Editing a minibinder against LptC

The target is the LPS export ABC transporter periplasmic protein LptC from Flavobacteriaceae, or possibly one domain of it.

Target sequence: MSLAILISCGNEQNYSARQTTELIPAGIAEKIEVKYTDSARIKAILFADKMLDYSNVKYPFNDFPEGVNVVVFDEDKNKNFIEADYAIAYSKTGLIDLRGNVKITSHNGTVMTTPQLYYDQKLNWFFTEYRFKVVDENQSVFEGIGVDFDSEFKTMNAHQNRGVIKGTDSADL

Starting binder sequence: EEEEEEELILEAVERTRRAFRTFNFGGSNVTVDLKFTFRGLNVDAVVTKSDDDDDDDDVKMNVRIETPDGEIIYLELQ

Structure prediction before any mutation:
Amino acid sequence: MSLAILISCGNEQNYSARQTTELIPAGIAEKIEVKYTDSARIKAILFADKMLDYSNVKYPFNDFPEGVNVVVFDEDKNKNFIEADYAIAYSKTGLIDLRGNVKITSHNGTVMTTPQLYYDQKLNWFFTEYRFKVVDENQSVFEGIGVDFDSEFKTMNAHQNRGVIKGTDSADL
Amino acid sequence: EEEEEEELILEAVERTRRAFRTFNFGGSNVTVDLKFTFRGLNVDAVVTKSDDDDDDDDVKMNVRIETPDGEIIYLELQ
Repeated sequence: MSLAILISCGNEQNYSARQTTELIPAGIAEKIEVKYTDSARIKAILFADKMLDYSNVKYPFNDFPEGVNVVVFDEDKNKNFIEADYAIAYSKTGLIDLRGNVKITSHNGTVMTTPQLYYDQKLNWFFTEYRFKVVDENQSVFEGIGVDFDSEFKTMNAHQNRGVIKGTDSADL
Repeated sequence: EEEEEEELILEAVERTRRAFRTFNFGGSNVTVDLKFTFRGLNVDAVVTKSDDDDDDDDVKMNVRIETPDGEIIYLELQ
């Protein structure tokens, strides 16, 4: 069977229908697991129950309407967990927008919560301009508005805080 | 009917390729293992990108597709 022939026929049929609906996904995938490894080191595993592929729009994105769970591995192979009720992955920029009860649990038991968190895949960096709350392993509570930190949770820069923030202990938390 | 199944398999390959573009973070020797279900197909793919070749970032894709009938289809693409 010729792949080129099937693509050509499908493209011709696409011409007749493609102008009617921009908000219908190009595809739907379920039970997604994505494992990313770089130079024999596992860096992250993403789990999602559902992904809507919107590659048929001007600014392509993938929508995760049932949320995501991500395991991020640091240099010492410790696991840090991220969960959100909803996510959008923007294909061209590599930016991921995590929304709804975003929770980060470090291997040391420190928990950070926020309503929204950006992850920049290319810079391997997290940031938000929303309020956040950190509860460390000693149950000390730190709050602020706006924070950025690295994917290994080793560096944390609070933008506007109203208490004590452990910026350098986020990866230990 | 068989032509419809072949079209569905090719669409699953396209979904795999697009998922790799979404999750390729630009490392030196990258492996992305993808598992998902698409329109009744179980897709298990391994996509690798290596800087060791003298060509531009060669990408190799190995896709295993299991149909609802239990048929297993293996594809090796570059």

Every structure and outcome described here is a model's prediction, and none comes from an experiment.

Round 1. The starting design, our first incumbent, receives R15D and F36Y. The binder's Arg15, in its first helix, forms a salt bridge with target Asp53, while Phe36, in its first strand, rests against target Ala29 and Ile32. Were the binder to take on both edits, the predicted result would be weaker binding. Tyr36 keeps the same partners, but Asp15 puts a negative charge beside Asp53, which now pairs with binder Arg18. Repulsion is a likely cause, though the tyrosine may contribute.

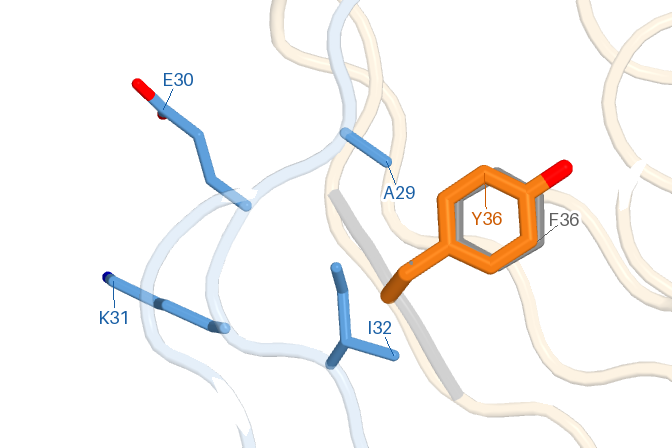
F36Y beside target Ala29 and Ile32, with the old side chain gray, the new one orange and target residues blue. Dashes in these pictures mark polar contacts in a single prediction; some don't hold up in repeat predictions, and the text doesn't count them.

Round 2. E11R changes a helix residue that grazes target Ala26, and F25Y changes a loop residue lying against target Tyr36 and Gln121. Introduced into the binder, the pair gives a predicted affinity that is severely compromised. The variant cannot be placed reliably on the target, so there are no contacts to explain the loss.

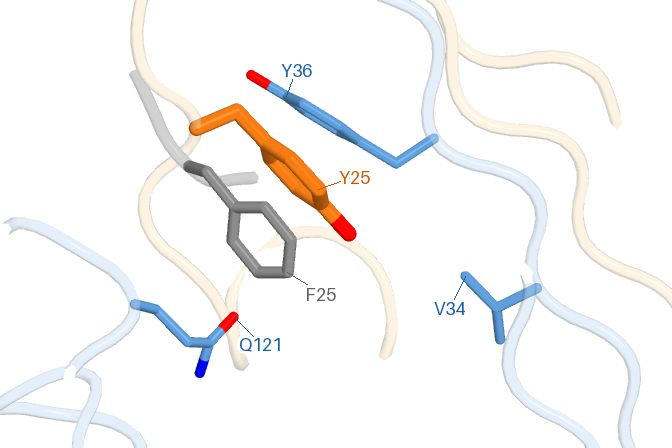
F25Y near target Val34, Tyr36 and Gln121, with the variant laid onto the incumbent's pose.

Round 3. D33E lengthens a strand residue that meets target Lys35 through backbone hydrogen bonding, packing and a salt bridge. In terms of predicted binding, the edit leaves the binder on par with the incumbent, and it is not kept. Binder Glu33 preserves all these interactions, presumably because the flexible lysine can reach either acid.

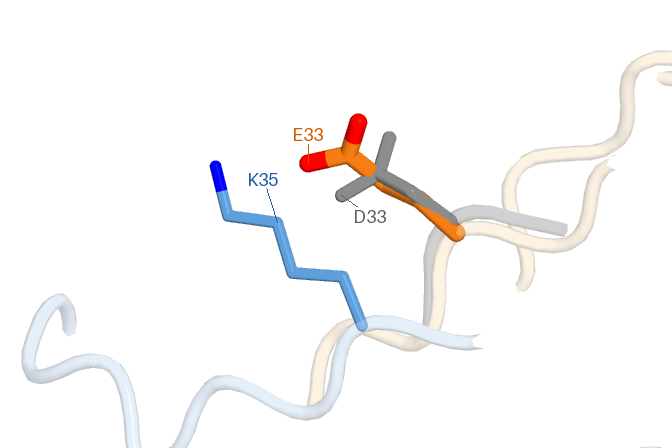
D33E beside target Lys35.

Round 4. E6D shortens an acidic residue early in the helix that has no lasting contact with the target. With this variant, computed affinity roughly matches that of the incumbent, which stays. Binder Asp6 finds no steady partner either, as one might expect of a conservative change outside the interface.

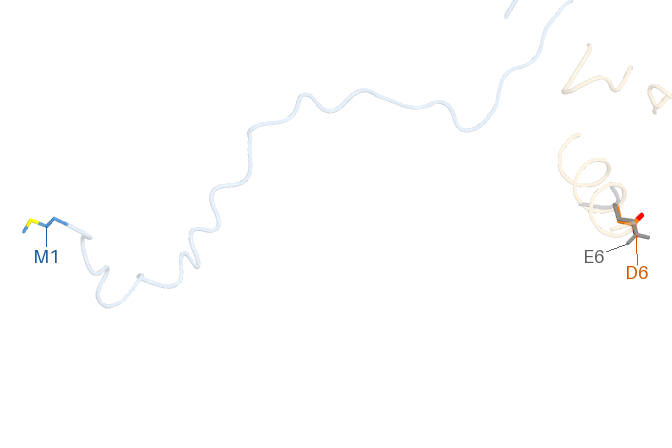
E6D shown with target Met1.

Round 5. E6D, at that unengaged helix position, now comes with D33L, which replaces the acid paired with target Lys35. Computational scoring places the pair far below the incumbent. Binder Leu33 keeps the backbone bonding and packing but loses the salt bridge. New bonds from binder Arg15 to the backbone of target Ala26, and from binder Arg18 to target Asp53, do not compensate. Since E6D alone changes little, leucine is the likely cause, through either its missing charge or its greasy bulk.

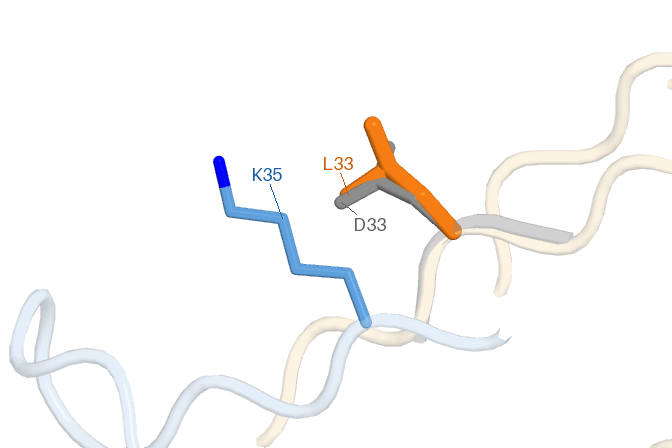
D33L beside target Lys35.

Round 6. E7S alters a helix residue with no steady target partner, and K35D reverses the charge of a strand residue whose backbone pairs with target Glu33. Were the binder to adopt both, the expected result would be a large loss of binding. Binder Ser7 remains unengaged, while Asp35 keeps the backbone pairing but brings its carboxylate close to that of Glu33. Paired strands hold their side chains near one another, so repulsion is a plausible explanation, although K35D is not tested alone.

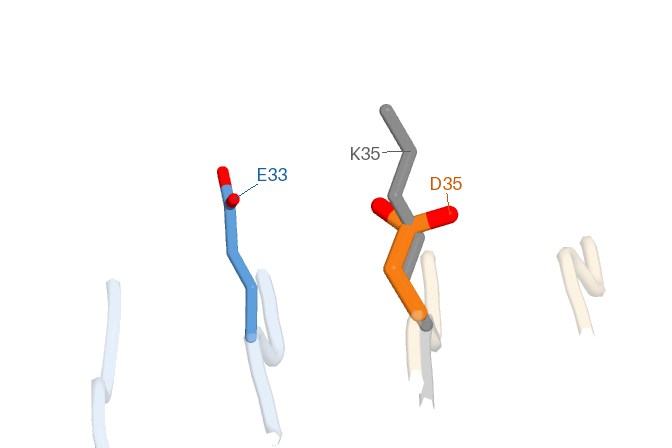
K35D beside target Glu33.

Round 7. E11I replaces the helix glutamate that brushes target Ala26, and F25L replaces the loop ring lying on target Tyr36 and Gln121. Introduced together, they give a modelled affinity that is greatly reduced. Binder Ile11 has no steady contact, Leu25 keeps the ring's partners, and Arg15 gains a hydrogen bond to the backbone of target Ala26. These contacts neither explain the drop nor single out an edit.

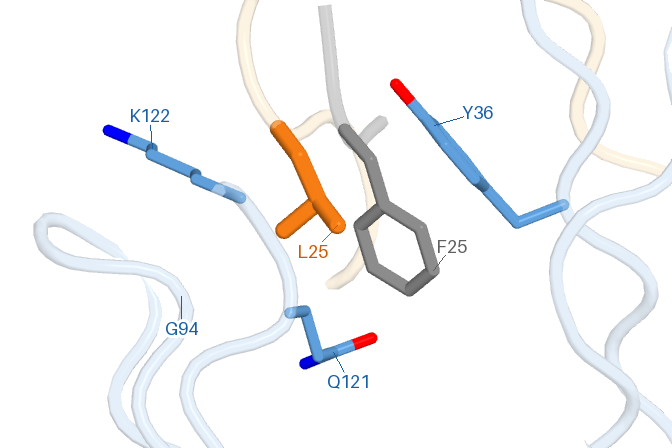
F25L among target Tyr36, Gly94, Gln121 and Lys122.

Round 8. E6R reverses a helix charge outside the interface, and D33G removes the side chain that pairs with target Lys35. For binding the target, the variant is predicted to be about as good as the incumbent, which is retained. Binder Arg6 makes no lasting contact, and Gly33 keeps only the backbone bonding. Unless Arg6 is masking a loss, the salt bridge is dispensable, which suggests that leucine's trouble in round 5 lies more in its hydrophobic bulk.

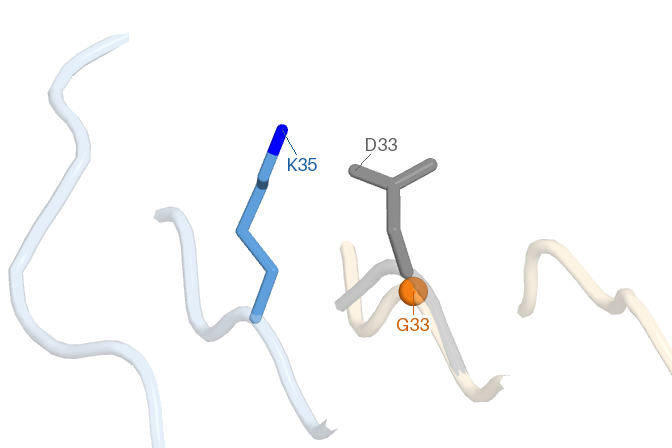
D33G beside target Lys35.

Round 9. N29E and F38V alter opposite ends of the binder's strand, where Asn29 makes backbone hydrogen bonds with target Asp38 and Ser39, and Phe38 just reaches target Ile28. With this variant, predicted affinity decreases relative to the incumbent. The contacts are unchanged and offer no explanation. An added acid near Asp38 or a smaller hydrophobic side chain at binder position 38 could each be responsible.

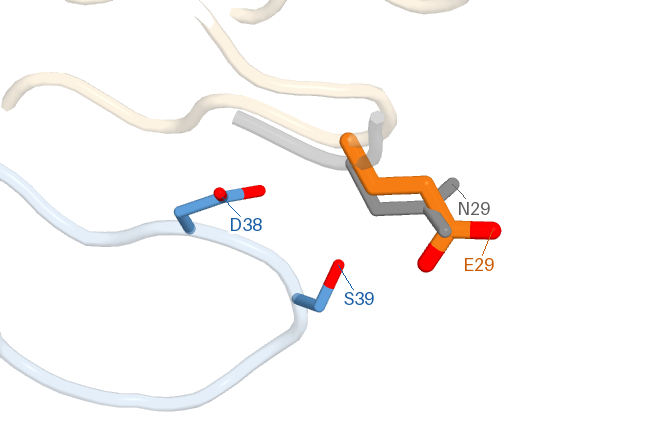
N29E beside target Asp38 and Ser39.

Round 10. T22K replaces a helix threonine that hydrogen bonds to target Asn62, and D33V replaces the strand's acidic partner for target Lys35. Scoring of the modelled pair puts it far below the incumbent. No dependable bound arrangement emerges. A long lysine might crowd the threonine's site, and valine might share leucine's drawback, but the two effects cannot be separated.

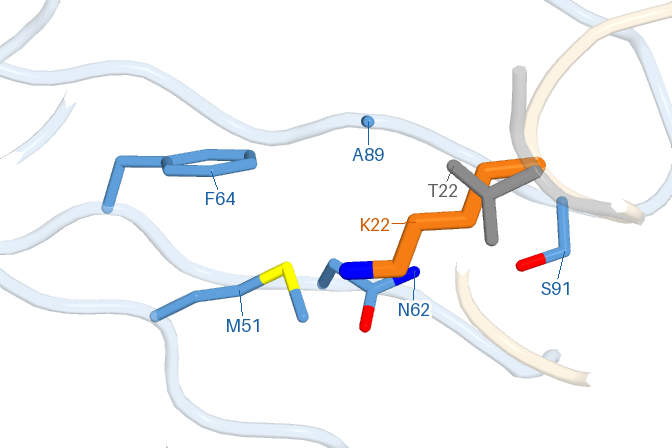
T22K near target Asn62, Ala89 and Ser91, with the variant laid onto the incumbent's pose.

Round 11. L34I changes a residue midway along the binder's strand that sits against target Val34. Were the binder to take on this edit, the predicted result would be an improvement in binding, and the variant becomes the incumbent. Binder Ile34 touches the same valine, so the contacts alone do not explain the gain. Isoleucine branches at its beta carbon and generally favors strands, so it may steady the pairing or fit more snugly.

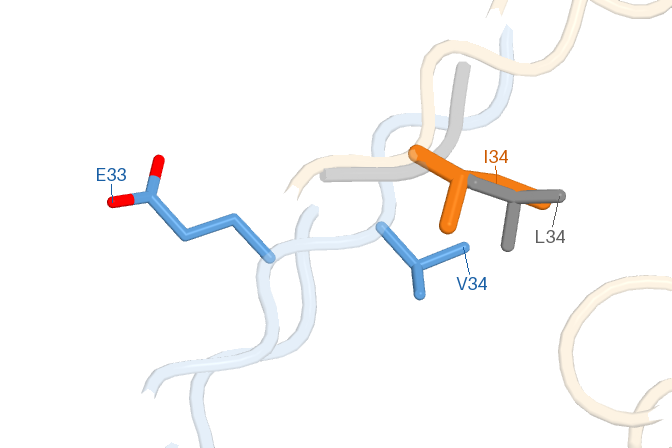
L34I beside target Glu33 and Val34.

Round 12. With Ile34 carried forward, the helix receives A19P and F23Y. Binder Ala19 lightly contacts target Ile32 and Met51, while Phe23 nestles among target Val34, Leu46, Ile96 and Gln121. Introduced into the binder, these edits leave its expected affinity badly compromised. The model settles on no convincing complex. Proline tends to break helices, and a hydroxyl is costly to bury in a mostly hydrophobic site, so either edit could be the cause.

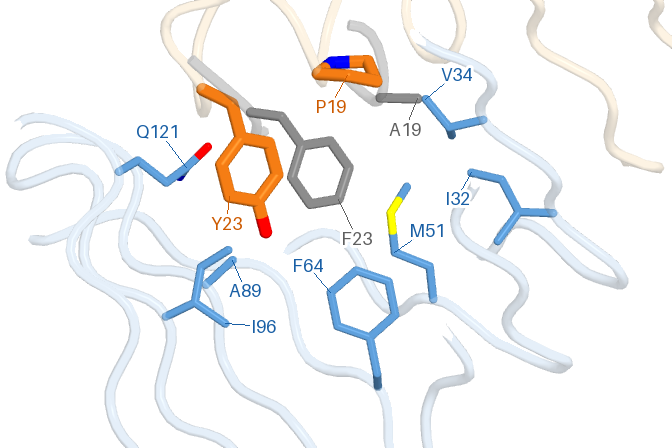
F23Y and A19P near target Ile32, Val34, Met51 and Ile96, with the variant laid onto the incumbent's pose.

Round 13. D33R reverses the charge of binder Asp33, which in this incumbent has backbone bonding and packing with target Lys35 but no salt bridge. In terms of predicted binding, the edit makes the binder inferior to the incumbent. Arg33 keeps the backbone bonding and loses the packing. Glycine loses that packing too without apparent cost, so a positive charge near the target's lysine is the likelier problem.

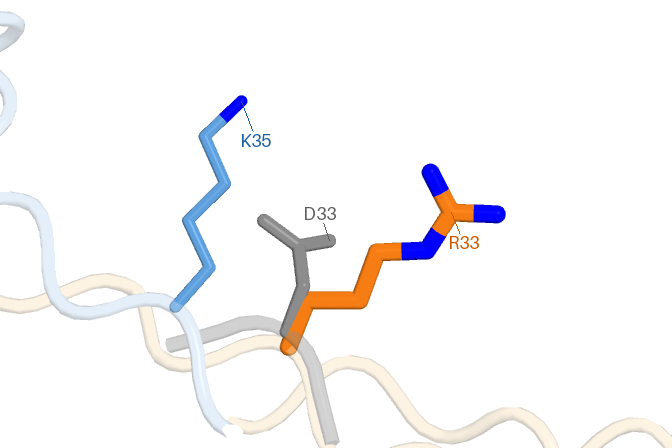
D33R beside target Lys35.

Round 14. F25V shrinks the loop residue that, in this incumbent, leans on target Tyr36. With valine on the binder, computed affinity falls relative to the incumbent. Val25 still touches Tyr36, but a short, branched side chain probably covers less of the surrounding surface than the ring does.

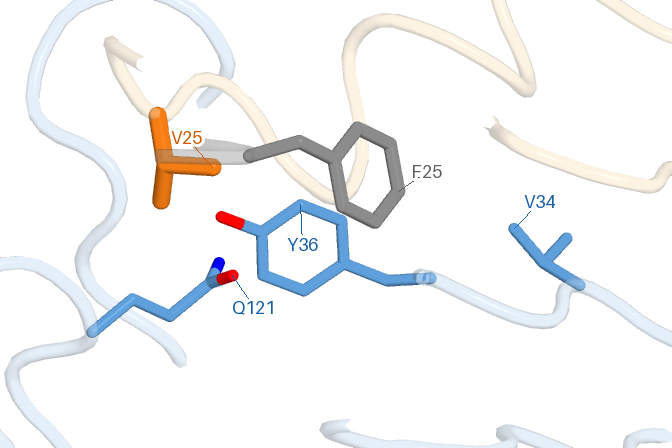
F25V near target Val34, Tyr36 and Gln121.

Round 15. F25R swaps the same ring on target Tyr36 for a long, charged side chain. Scoring places its predicted binding about level with the incumbent, so Phe25 stays. Arg25 lies against target Tyr36 and Gln121 and hydrogen bonds to target Tyr119 and Asn124. Binder Thr22 gains a bond to target Ser91, while binder Arg18 loses its packing with target Asp53 and binder Asn24 its backbone bond to Gln121. Gains and losses appear to cancel, with arginine's reach and flat tip perhaps standing in for the ring.

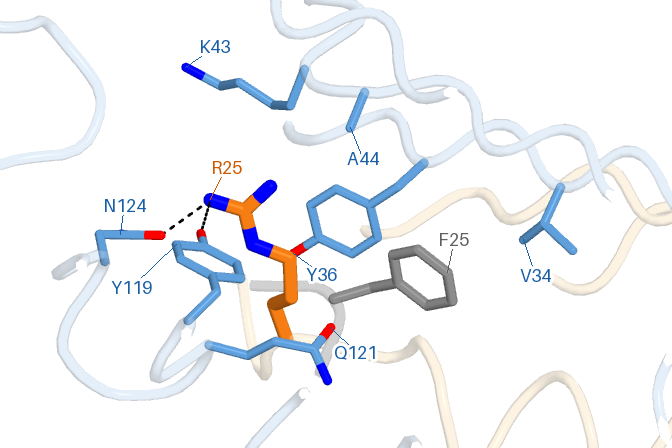
F25R among target Tyr36, Tyr119, Gln121 and Asn124.

Round 16. R18H changes a helix arginine that lies against target Asp53 and Ser55 and forms a salt bridge with the former. F36L trims the strand residue resting on target Ala29 and Ile32. Were the binder to take on both, binding is predicted to improve, and this variant becomes the incumbent. Binder His18 hydrogen bonds to target Asp53, Asn62 and Ser91 and also fits against Ser55, Pro60 and Phe61, while binder Leu36 keeps the old partners. Binder Arg15 gains packing with target Ala26 and Asp53, and binder Thr22 with target Ala89, though the Phe25 ring leaves target Tyr36. A compact ring that can both donate and accept hydrogen bonds plausibly suits this polar patch, but the gain belongs to the pair, since neither edit is tried alone.

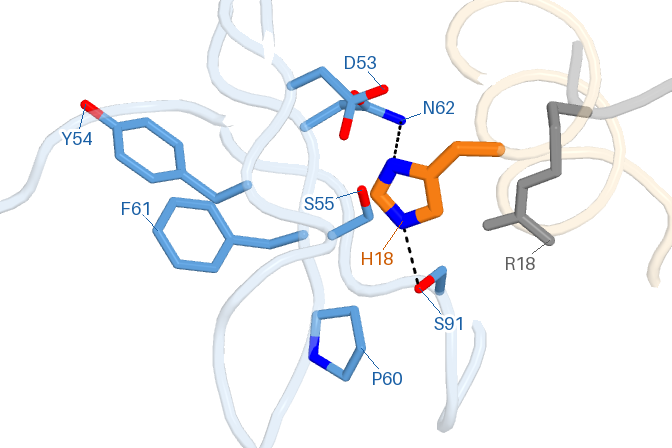
R18H among target Asp53, Ser55, Pro60, Phe61, Asn62 and Ser91.

Round 17. The incumbent, now carrying His18, Ile34 and Leu36, receives N24T and V32L. Binder Asn24, in the loop, skims target Tyr36, and binder Val32, in the strand, only brushes target Val34, Lys35 and Tyr36. Introduced together, the edits give a much lower predicted affinity and are dropped. Thr24 gains packing and a backbone bond with target Gln121, and Leu32 presses on Tyr36. Binder Ala19 now meets target Met51, while binder His18 gains bonds to target Ser55 and Asn62 but leaves Pro60 and Phe61, and binder Arg15 leaves target Ala26. The helix may have shifted unfavorably, though the contacts do not clearly account for so large a loss.

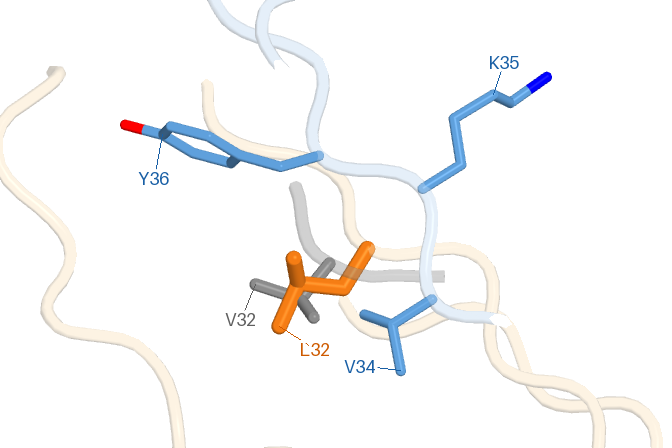
V32L beside target Val34, Lys35 and Tyr36.

The best design overall is the one from round 16, carrying R18H, L34I and F36L. It is predicted to bind far better than the starting design, and its interface is modelled with confidence.

Final binder sequence: EEEEEEELILEAVERTRHAFRTFNFGGSNVTVDIKLTFRGLNVDAVVTKSDDDDDDDDVKMNVRIETPDGEIIYLELQ

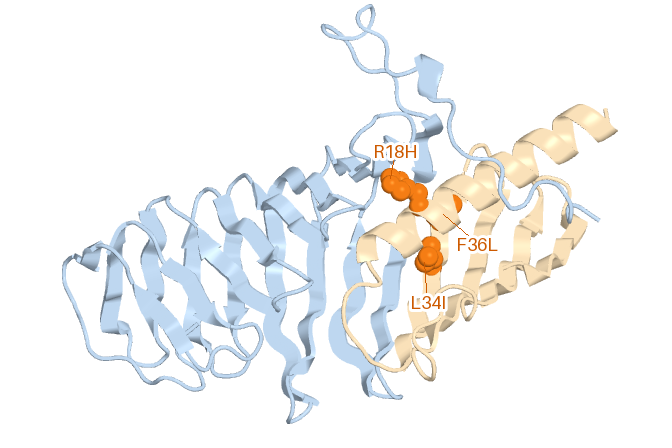
The whole final complex, with the target pale blue, the binder pale orange and the side chains that differ from the start as orange spheres.

The predictions favor a binder that pairs a strand with the target's stretch from Glu30 to Ser39 and lays a helix alongside. Binder positions 29, 31, 33, 35 and 37 supply the backbone hydrogen bonds. Between them, the favored side chains are hydrophobic: Val30 on target Tyr36, Ile34 on target Val34, and Leu36 on target Ala29 and Ile32. Isoleucine at 34 is the only predicted gain traced to a single edit.

On the binder's helix, the favored arrangement has Arg15 facing target Asp53, His18 in the polar patch of target Asp53, Asn62 and Ser91, the small, polar Thr22 bonding to Asn62, and Phe23 in the hydrophobic site formed by target Val34, Leu46, Phe64, Ala89 and Ile96. Binder loop position 25 does about equally well with phenylalanine or arginine, and less well with valine.

The predictions argue against like charges across the interface, meaning an acid at binder position 15 or 35 or arginine at 33. Position 33 accepts either acid, and apparently glycine, but seems to disfavor hydrophobic side chains. Proline at 19, lysine at 22, tyrosine at 23, tyrosine or leucine at 25, and the changes tried at 11, 24, 29, 32 and 38 also call for caution, though each, like the acids at 15 and 35, appears only alongside another edit.